User: The target is a TubC N-terminal docking domain-containing protein from Gammaproteobacteria, possibly a single domain of it: MTVLDHSSVEALVEAICQKGCLRVRRDIAVLESGADLPETLGLDPSERQALLRELKDIMAVYGESCRLD

The starting binder is a nanobody: QLQLVESGGGLVQPGGSLRLSCAASGFPIAFHGTAWVRQPHGKGLEYIATISAIYGRIWYSDSVKGRFTISRDNAKNTLYLQMNSLKPEDTAMYYCARLLDEDGTLELDYKGQGTQVTVSS

Co-folded model of the target and the binder:
Amino acid sequence: MTVLDHSSVEALVEAICQKGCLRVRRDIAVLESGADLPETLGLDPSERQALLRELKDIMAVYGESCRLD
Amino acid sequence: QLQLVESGGGLVQPGGSLRLSCAASGFPIAFHGTAWVRQPHGKGLEYIATISAIYGRIWYSDSVKGRFTISRDNAKNTLYLQMNSLKPEDTAMYYCARLLDEDGTLELDYKGQGTQVTVSS
């Protein structure tokens, strides 16, 4: 069973990713610290965890391309 | 500098095939939705295929579904359009476009200079 609205998390992933690869790395650190982003205000804890996990997974695949300085 | 550079257009007979390429620079292509749009001479832009950011969800217009295939090579930072079973009505300038999602509204952010496709006997 899908716990989260898949389109909702994907929309946030897209909004965060379109800010650029270096910004995504920074935003992950913010979320890991327990702070919120403007995009995460109002998310429940399970949605927030799903978002953070997805961003980390994306950066595991695409993180090498983040060297575009 | 964001750039989108289309190539692969040309003259082809009806029933023929072409493969268009769009080289992106200045941004990772996987991080934005991208599209092929076309403009027949003297007419407006028509969205014909899109591929979403990250997850690669694909949409085709009814006018090309089953004949055209969009794909993305993230390692080469390139978007492709395979066009099969071409018809004279496919004649148009073909553009690669980057899409931007602003508050739930999907808009064209950048568009290349285009590559001409002419389907004629």
């Amino acid at each position: 069973m899908t716990v989260l609205d898949h389109s909702s998390v994907e929309a946030l992933v897209e909004a965060i990713c379109q800010k650029g690869c270096l910004r995504v790395r920074r935003d992950i650190a913010v979320l890991e610290s327990g702070a919120d982003l403007p995009e995460t205000l109002g998310l429940d804890p399970s949605e927030r965890q799903a978002l953070l996990r997805e961003l980390k997974d994306i950066m595991a695949v695409y993180g090498e391309s983040c060297r575009l300085d | 500098q964001l750039q989108l550079v289309e190539s692969g257009g040309g003259l082809v007979q009806p029933g023929g095939s072409l493969r268009l390429s769009c080289a992106a620079s200045g941004f990772p292509i996987a991080f934005h939705g991208t599209a092929w749009v076309r403009q027949p001479h003297g007419k407006g832009l028509e969205y014909i295929a899109t591929i979403s950011a990250i997850y690669g969800r694909i949409w085709y217009s009814d006018s090309v579904k089953g004949r055209f295939t969009i794909s993305r090579d993230n390692a080469k930072n390139t978007l492709y359009l395979q066009m099969n079973s071409l018809k004279p009505e496919d004649t148009a300038m073909y553009y690669c476009a980057r899409l931007l999602d602003e508050d739930g509204t999907l808009e064209l952010d950048y568009k290349g200079q285009g590559t001409q496709v002419t389907v004629s006997s």

Where do they meet?

Advisor: On a mostly helical surface of the target. Binder F31 and I54 cover a hydrophobic patch around target C17 and I58, while binder Y55, R57 and D101 face the acidic target residues E54, E10 and E14. Numbering is sequential along each chain, not an antibody scheme. All structures and effects on binding here are a prediction model's plausible guesses, not measurements.

User: Call the running best the template. What do H32Y in CDR1 and R57K in CDR2 do to it?

Advisor: Predicted binding is essentially unchanged, so the template stays. Y32 only grazes target Q18, which H32 rested against, and the salt bridge from position 57 moves from target E10 to E14. The pose shifts, with binder P28 replacing N74 against target Y62. Gains and losses may cancel.

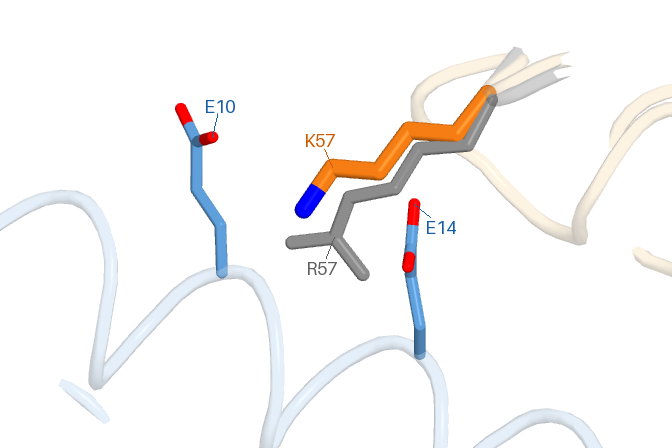
R57K near target E10 and E14, with the old binder laid onto the new pose, the old side chain gray, the new one orange and target residues blue. Here and below, any dashes link polar atoms that lie close in one sampled model; the text follows the consensus of the predictions, so the two can differ.

User: What about D101L and L106Y in CDR3?

Advisor: They bring a large predicted gain and enter the template. D101 held a negative charge near target E14; L101 instead lies against target L4 and E14, keeping the backbone hydrogen bond to Q18. L106 had no steady partner, whereas Y106 touches target L4 and hydrogen-bonds to E14. Binder H32 also gains a bond to Q18's backbone. Relieved repulsion and added packing are both plausible causes, but this trial cannot separate the mutations.

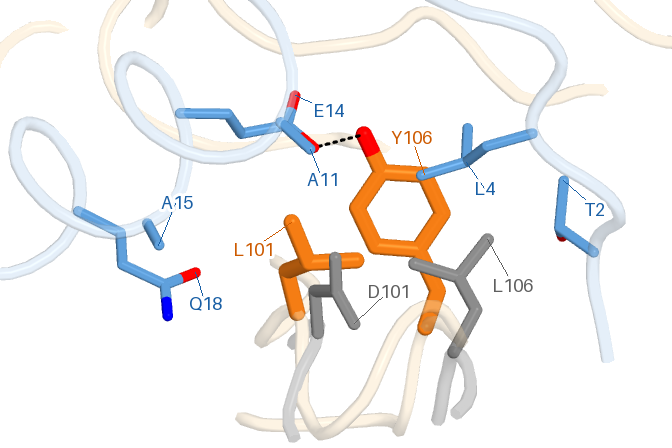
D101L and L106Y with target L4, E14 and Q18.

User: How does A53R in CDR2 fare?

Advisor: It is strongly disfavored by the calculation. A53 sits against target E14, and although arginine could complement that charge, the variant cannot be placed reliably. There is probably too little room.

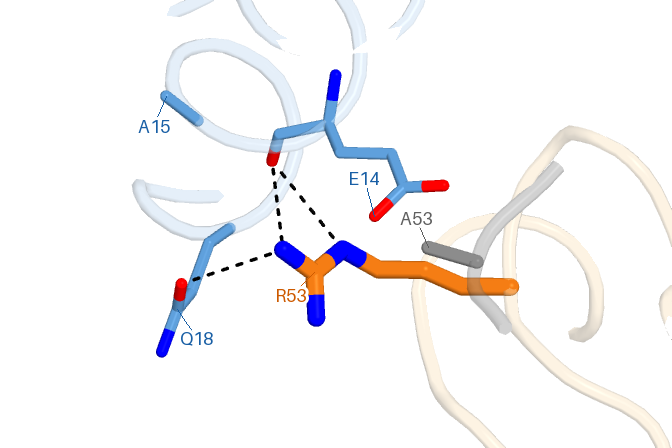
A53R with target E14, A15 and Q18.

User: And L101W?

Advisor: Predicted binding is reduced. Tryptophan keeps the target E14 contact and the backbone bond to Q18, but exchanges L4 for A11 and A15, while binder L100 comes away from Q18. The bulky ring may fit this loop less comfortably than leucine.

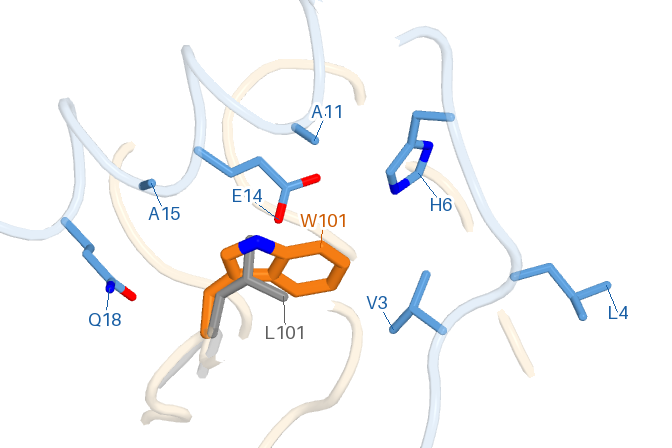
L101W with target L4, A11, E14, A15 and Q18.

User: What happens with Y55R in CDR2 plus L101N?

Advisor: The pair comes out far behind in the prediction, with no dependable binding geometry. It removes the tyrosine lying against target E10, V13 and E54, and the leucine against L4 and E14. Lost nonpolar surface at either position could be responsible.

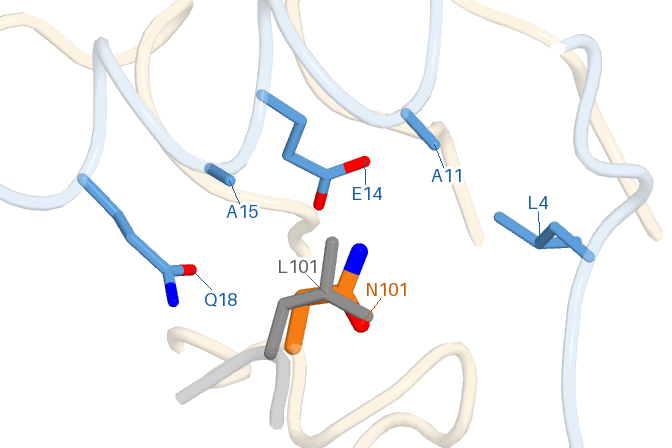
L101N with target L4, E14 and Q18.

User: Suppose I54L is paired with G104A in CDR3?

Advisor: That is a predicted loss. L54 retains target C17 and I58 and adds Y62, while A104, like the glycine, only brushes the target's N-terminal region. Binder T105 and Y106 gain contacts with target V3 and T2, respectively. These added contacts do not explain the result.

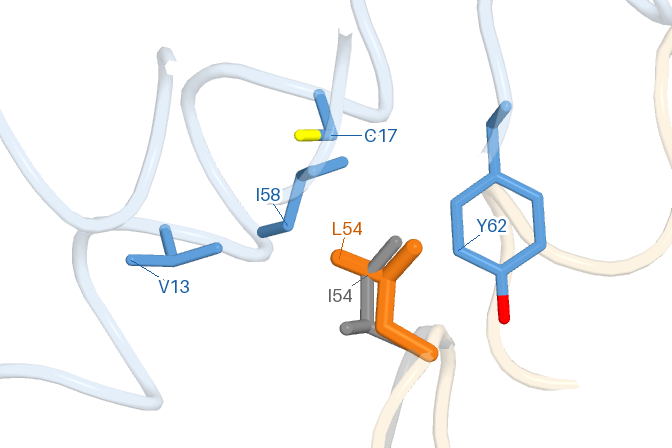
I54L with target C17, I58 and Y62.

User: What does A53V do?

Advisor: It is predicted to destabilize the complex greatly. Where alanine fitted against target E14, valine leaves no trustworthy pose. Since a modest hydrophobic residue and a long charged one both fare badly, size is the likely constraint.

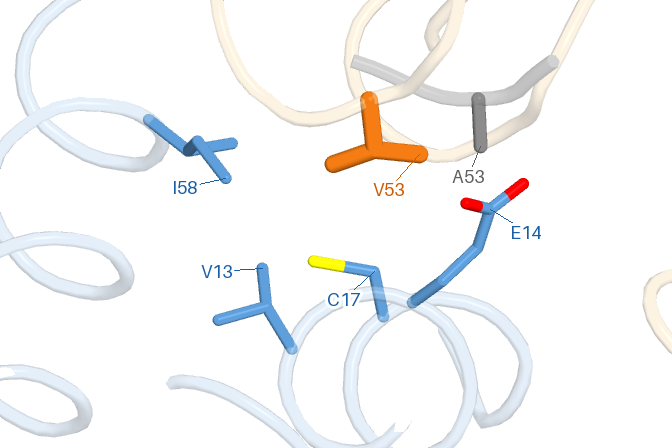
A53V with target V13, E14, C17 and I58.

User: How about F31K in CDR1 with Y55N?

Advisor: Predicted binding is sharply reduced, and the binder's placement becomes uncertain. F31 filled the patch formed by target C17, C21, I58, M59 and Y62, where burying a lysine charge should be costly. Y55N also removes the ring against target E10 and V13, so neither mutation alone can be blamed.

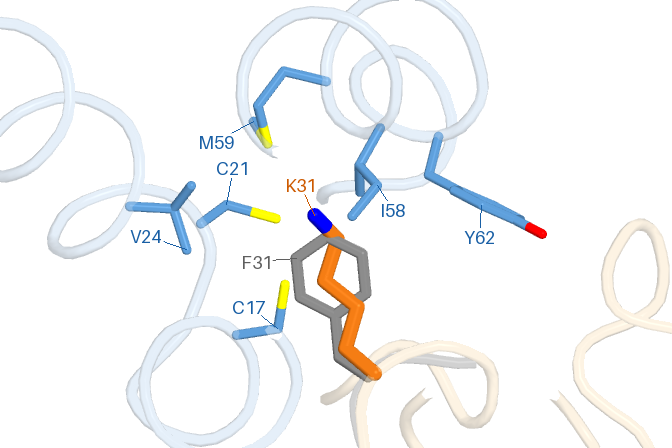
F31K, laid onto the earlier design's pose, with target C17, C21, I58, M59 and Y62.

User: And Y55R together with Y106N?

Advisor: This trial gives a large predicted loss, without a reliable pose. The two tyrosines supplied packing and hydrogen bonds to target E54 and E14. A positive charge near the acidic surface apparently cannot make up for removing both rings.

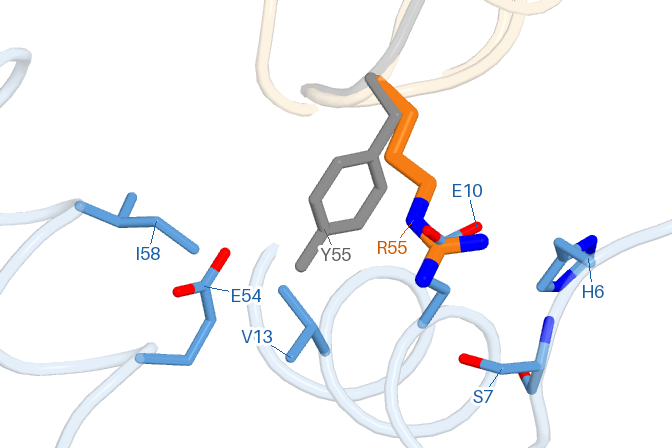
Y55R, laid onto the earlier design's pose, with target E10, V13 and E54.

User: What about Y55V alone?

Advisor: The calculation disfavors it. Valine still touches target E10 but loses V13 and the hydrogen bond to E54. Tyrosine's length and hydroxyl seem to let it span a gap that valine cannot.

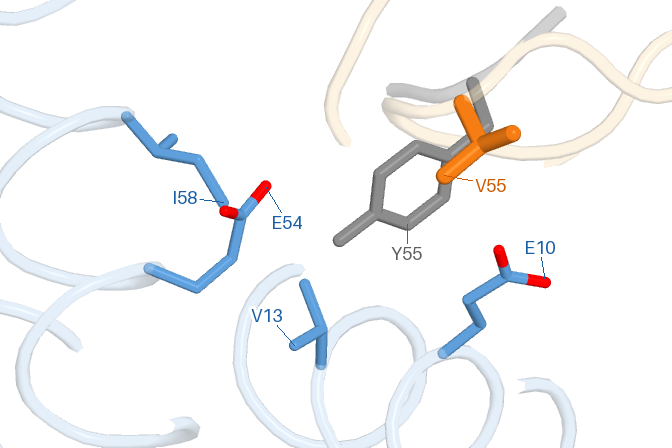
Y55V with target E10, V13 and E54.

User: What does A30V in CDR1 do?

Advisor: Predicted binding is improved, and V30 joins L101 and Y106 in the template. Like alanine, valine rests on target Y62, but it offers the ring more nonpolar surface. Nearby, binder F27 gains a backbone-to-backbone hydrogen bond with target L68, and binder P28 meets target S65 and D69. Binder N74 leaves Y62, and target Q18 loses its bond from H32 and its packing with L100. The benefit may come from how the whole loop settles.

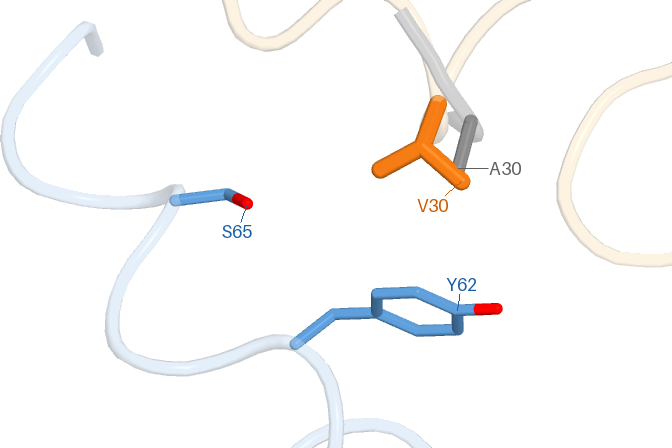
A30V with target Y62 and S65.

User: How does H32N compare with that template?

Advisor: It comes out about level in the prediction and is not kept. Asparagine lies against target Q18 as histidine did. Binder L100 regains Q18, while binder P28 loses target D69, and I54 loses the contact it has with target Y62 in this template.

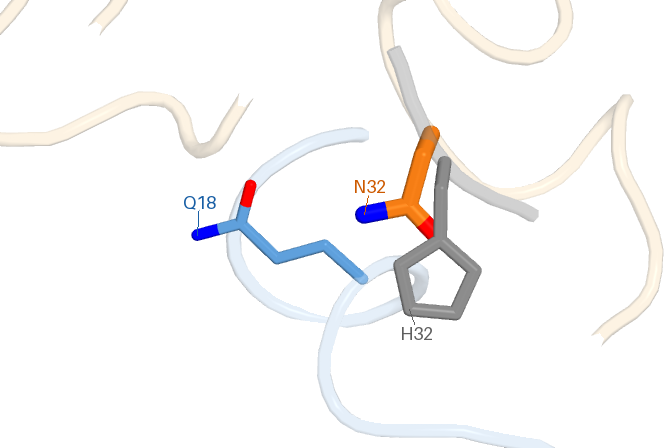
H32N with target Q18.

User: And Y106T?

Advisor: It falls behind in the prediction. Y106 hydrogen-bonds to target E14, whereas threonine makes no lasting contact, presumably because it is too short. Binder I54 also loses target Y62. This suggests that the tyrosine contributes in its own right.

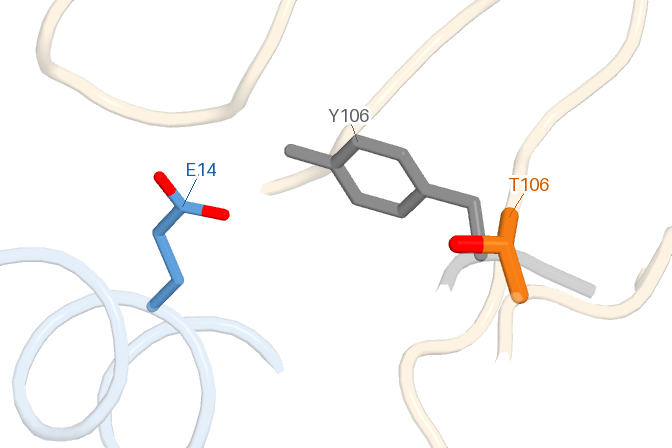
Y106T with target E14.

User: What happens when F27L in CDR1 accompanies A53R?

Advisor: The calculation heavily disfavors the pair. In the template, F27's backbone bonds to target L68 and A53 touches target E14; the variant has no credible pose. A53R did similar damage alone on the earlier template, so this says little about F27L.

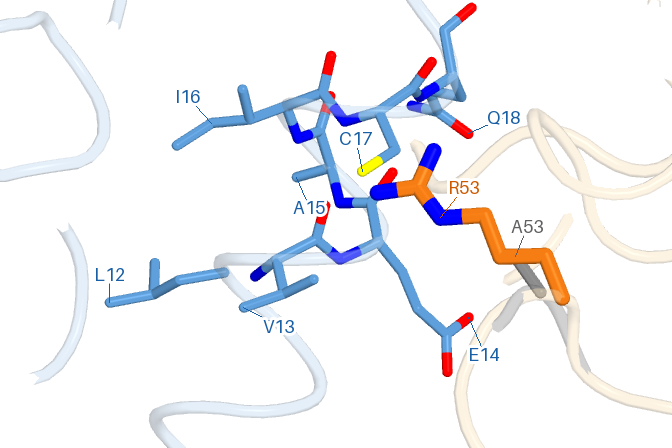
A53R, laid onto the earlier design's pose, with target V13, E14, C17 and Q18.

User: What about H32Q with T34M, just past the CDR1 loop?

Advisor: Predicted binding stays much the same, and neither is carried forward. Q32 keeps the contact with target Q18 and adds a hydrogen bond to its backbone, while position 34 has no steady target partner before or after. Binder L100 regains Q18 and I54 loses target Y62, possibly an even trade.

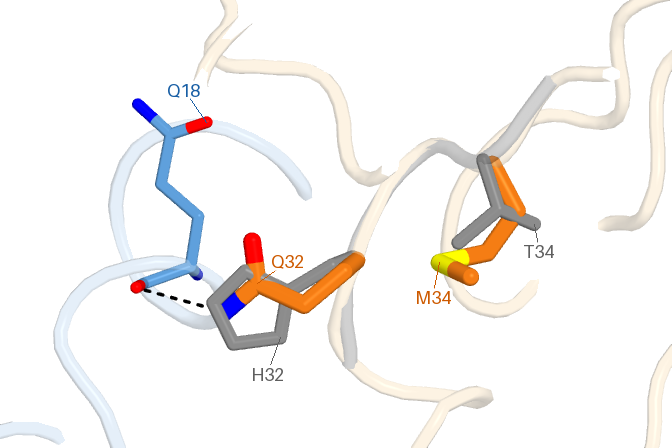
H32Q and T34M with target Q18.

User: How does F31M fare?

Advisor: It is predicted to destabilize the complex. Methionine keeps target C17 and I58 but gives up C21, M59 and Y62. Hydrophobicity alone seems insufficient, as the broad, flat ring covers more of the patch than a flexible chain does.

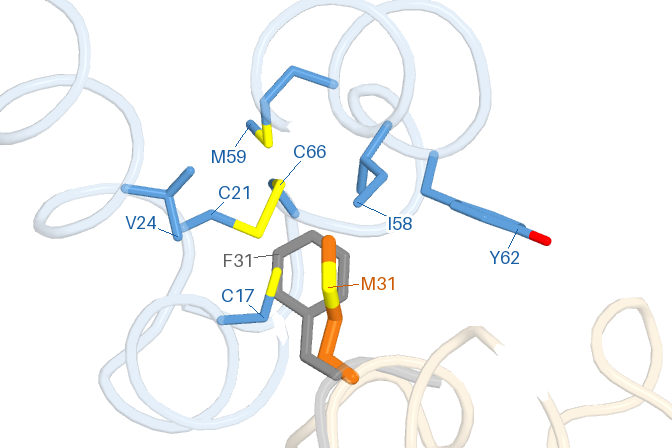
F31M with target C17, C21, I58, M59 and Y62.

User: And Y55K with L100T in CDR3?

Advisor: Predicted binding is reduced. K55 touches target E10 but lacks tyrosine's contact with V13 and its bond to E54. T100 hydrogen-bonds to target Q18, which L100 only skimmed, and binder R57 gains packing against E10. However, binder F27, P28 and I54 lose target L68, D69 and Y62, respectively. The result resembles Y55V, though L100T may share responsibility.

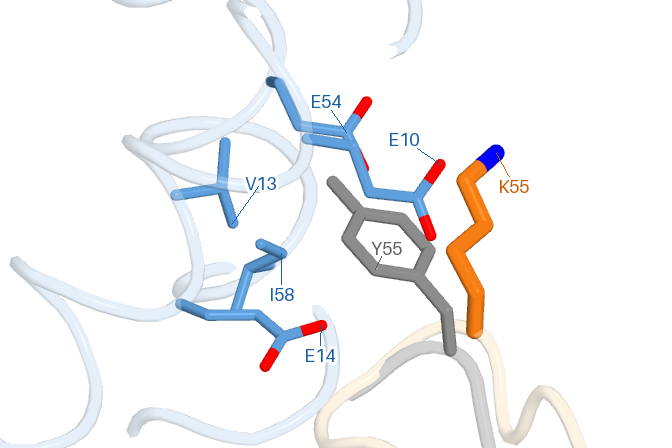
Y55K with target E10, V13 and E54.

User: Which design is best overall?

Advisor: The one carrying A30V, D101L and L106Y, which has a confidently modelled interface and comes out far ahead of the start in the prediction: QLQLVESGGGLVQPGGSLRLSCAASGFPIVFHGTAWVRQPHGKGLEYIATISAIYGRIWYSDSVKGRFTISRDNAKNTLYLQMNSLKPEDTAMYYCARLLLEDGTYELDYKGQGTQVTVSS

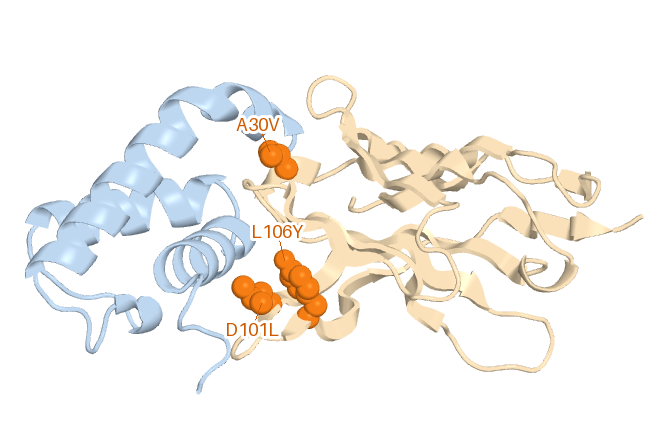
The final complex, with the target pale blue, the binder pale orange and the side chains of A30V, D101L and L106Y as orange spheres.

User: So what does this target want from a binder?

Advisor: The predictions favor covering its hydrophobic patch around C17, I58 and Y62 with an aromatic ring at binder position 31, isoleucine at 54 and valine at 30. Along the acidic surface, they favor tyrosines at 55 and 106, reaching target E54 and E14, together with an uncharged, medium-sized leucine at 101. Binder R57 adds a salt bridge to target E10, and backbone hydrogen bonds link binder F27 and L101 to target L68 and Q18. Binder position 32 appears tolerant, whereas 53 is best kept as small as alanine.

The predictions argue against enlarging 53, giving up the rings at 31, 55 or 106, or placing tryptophan, and probably a negative charge, at 101. Despite the target's acidity, no variant that trades Y55 for a positive charge is favored.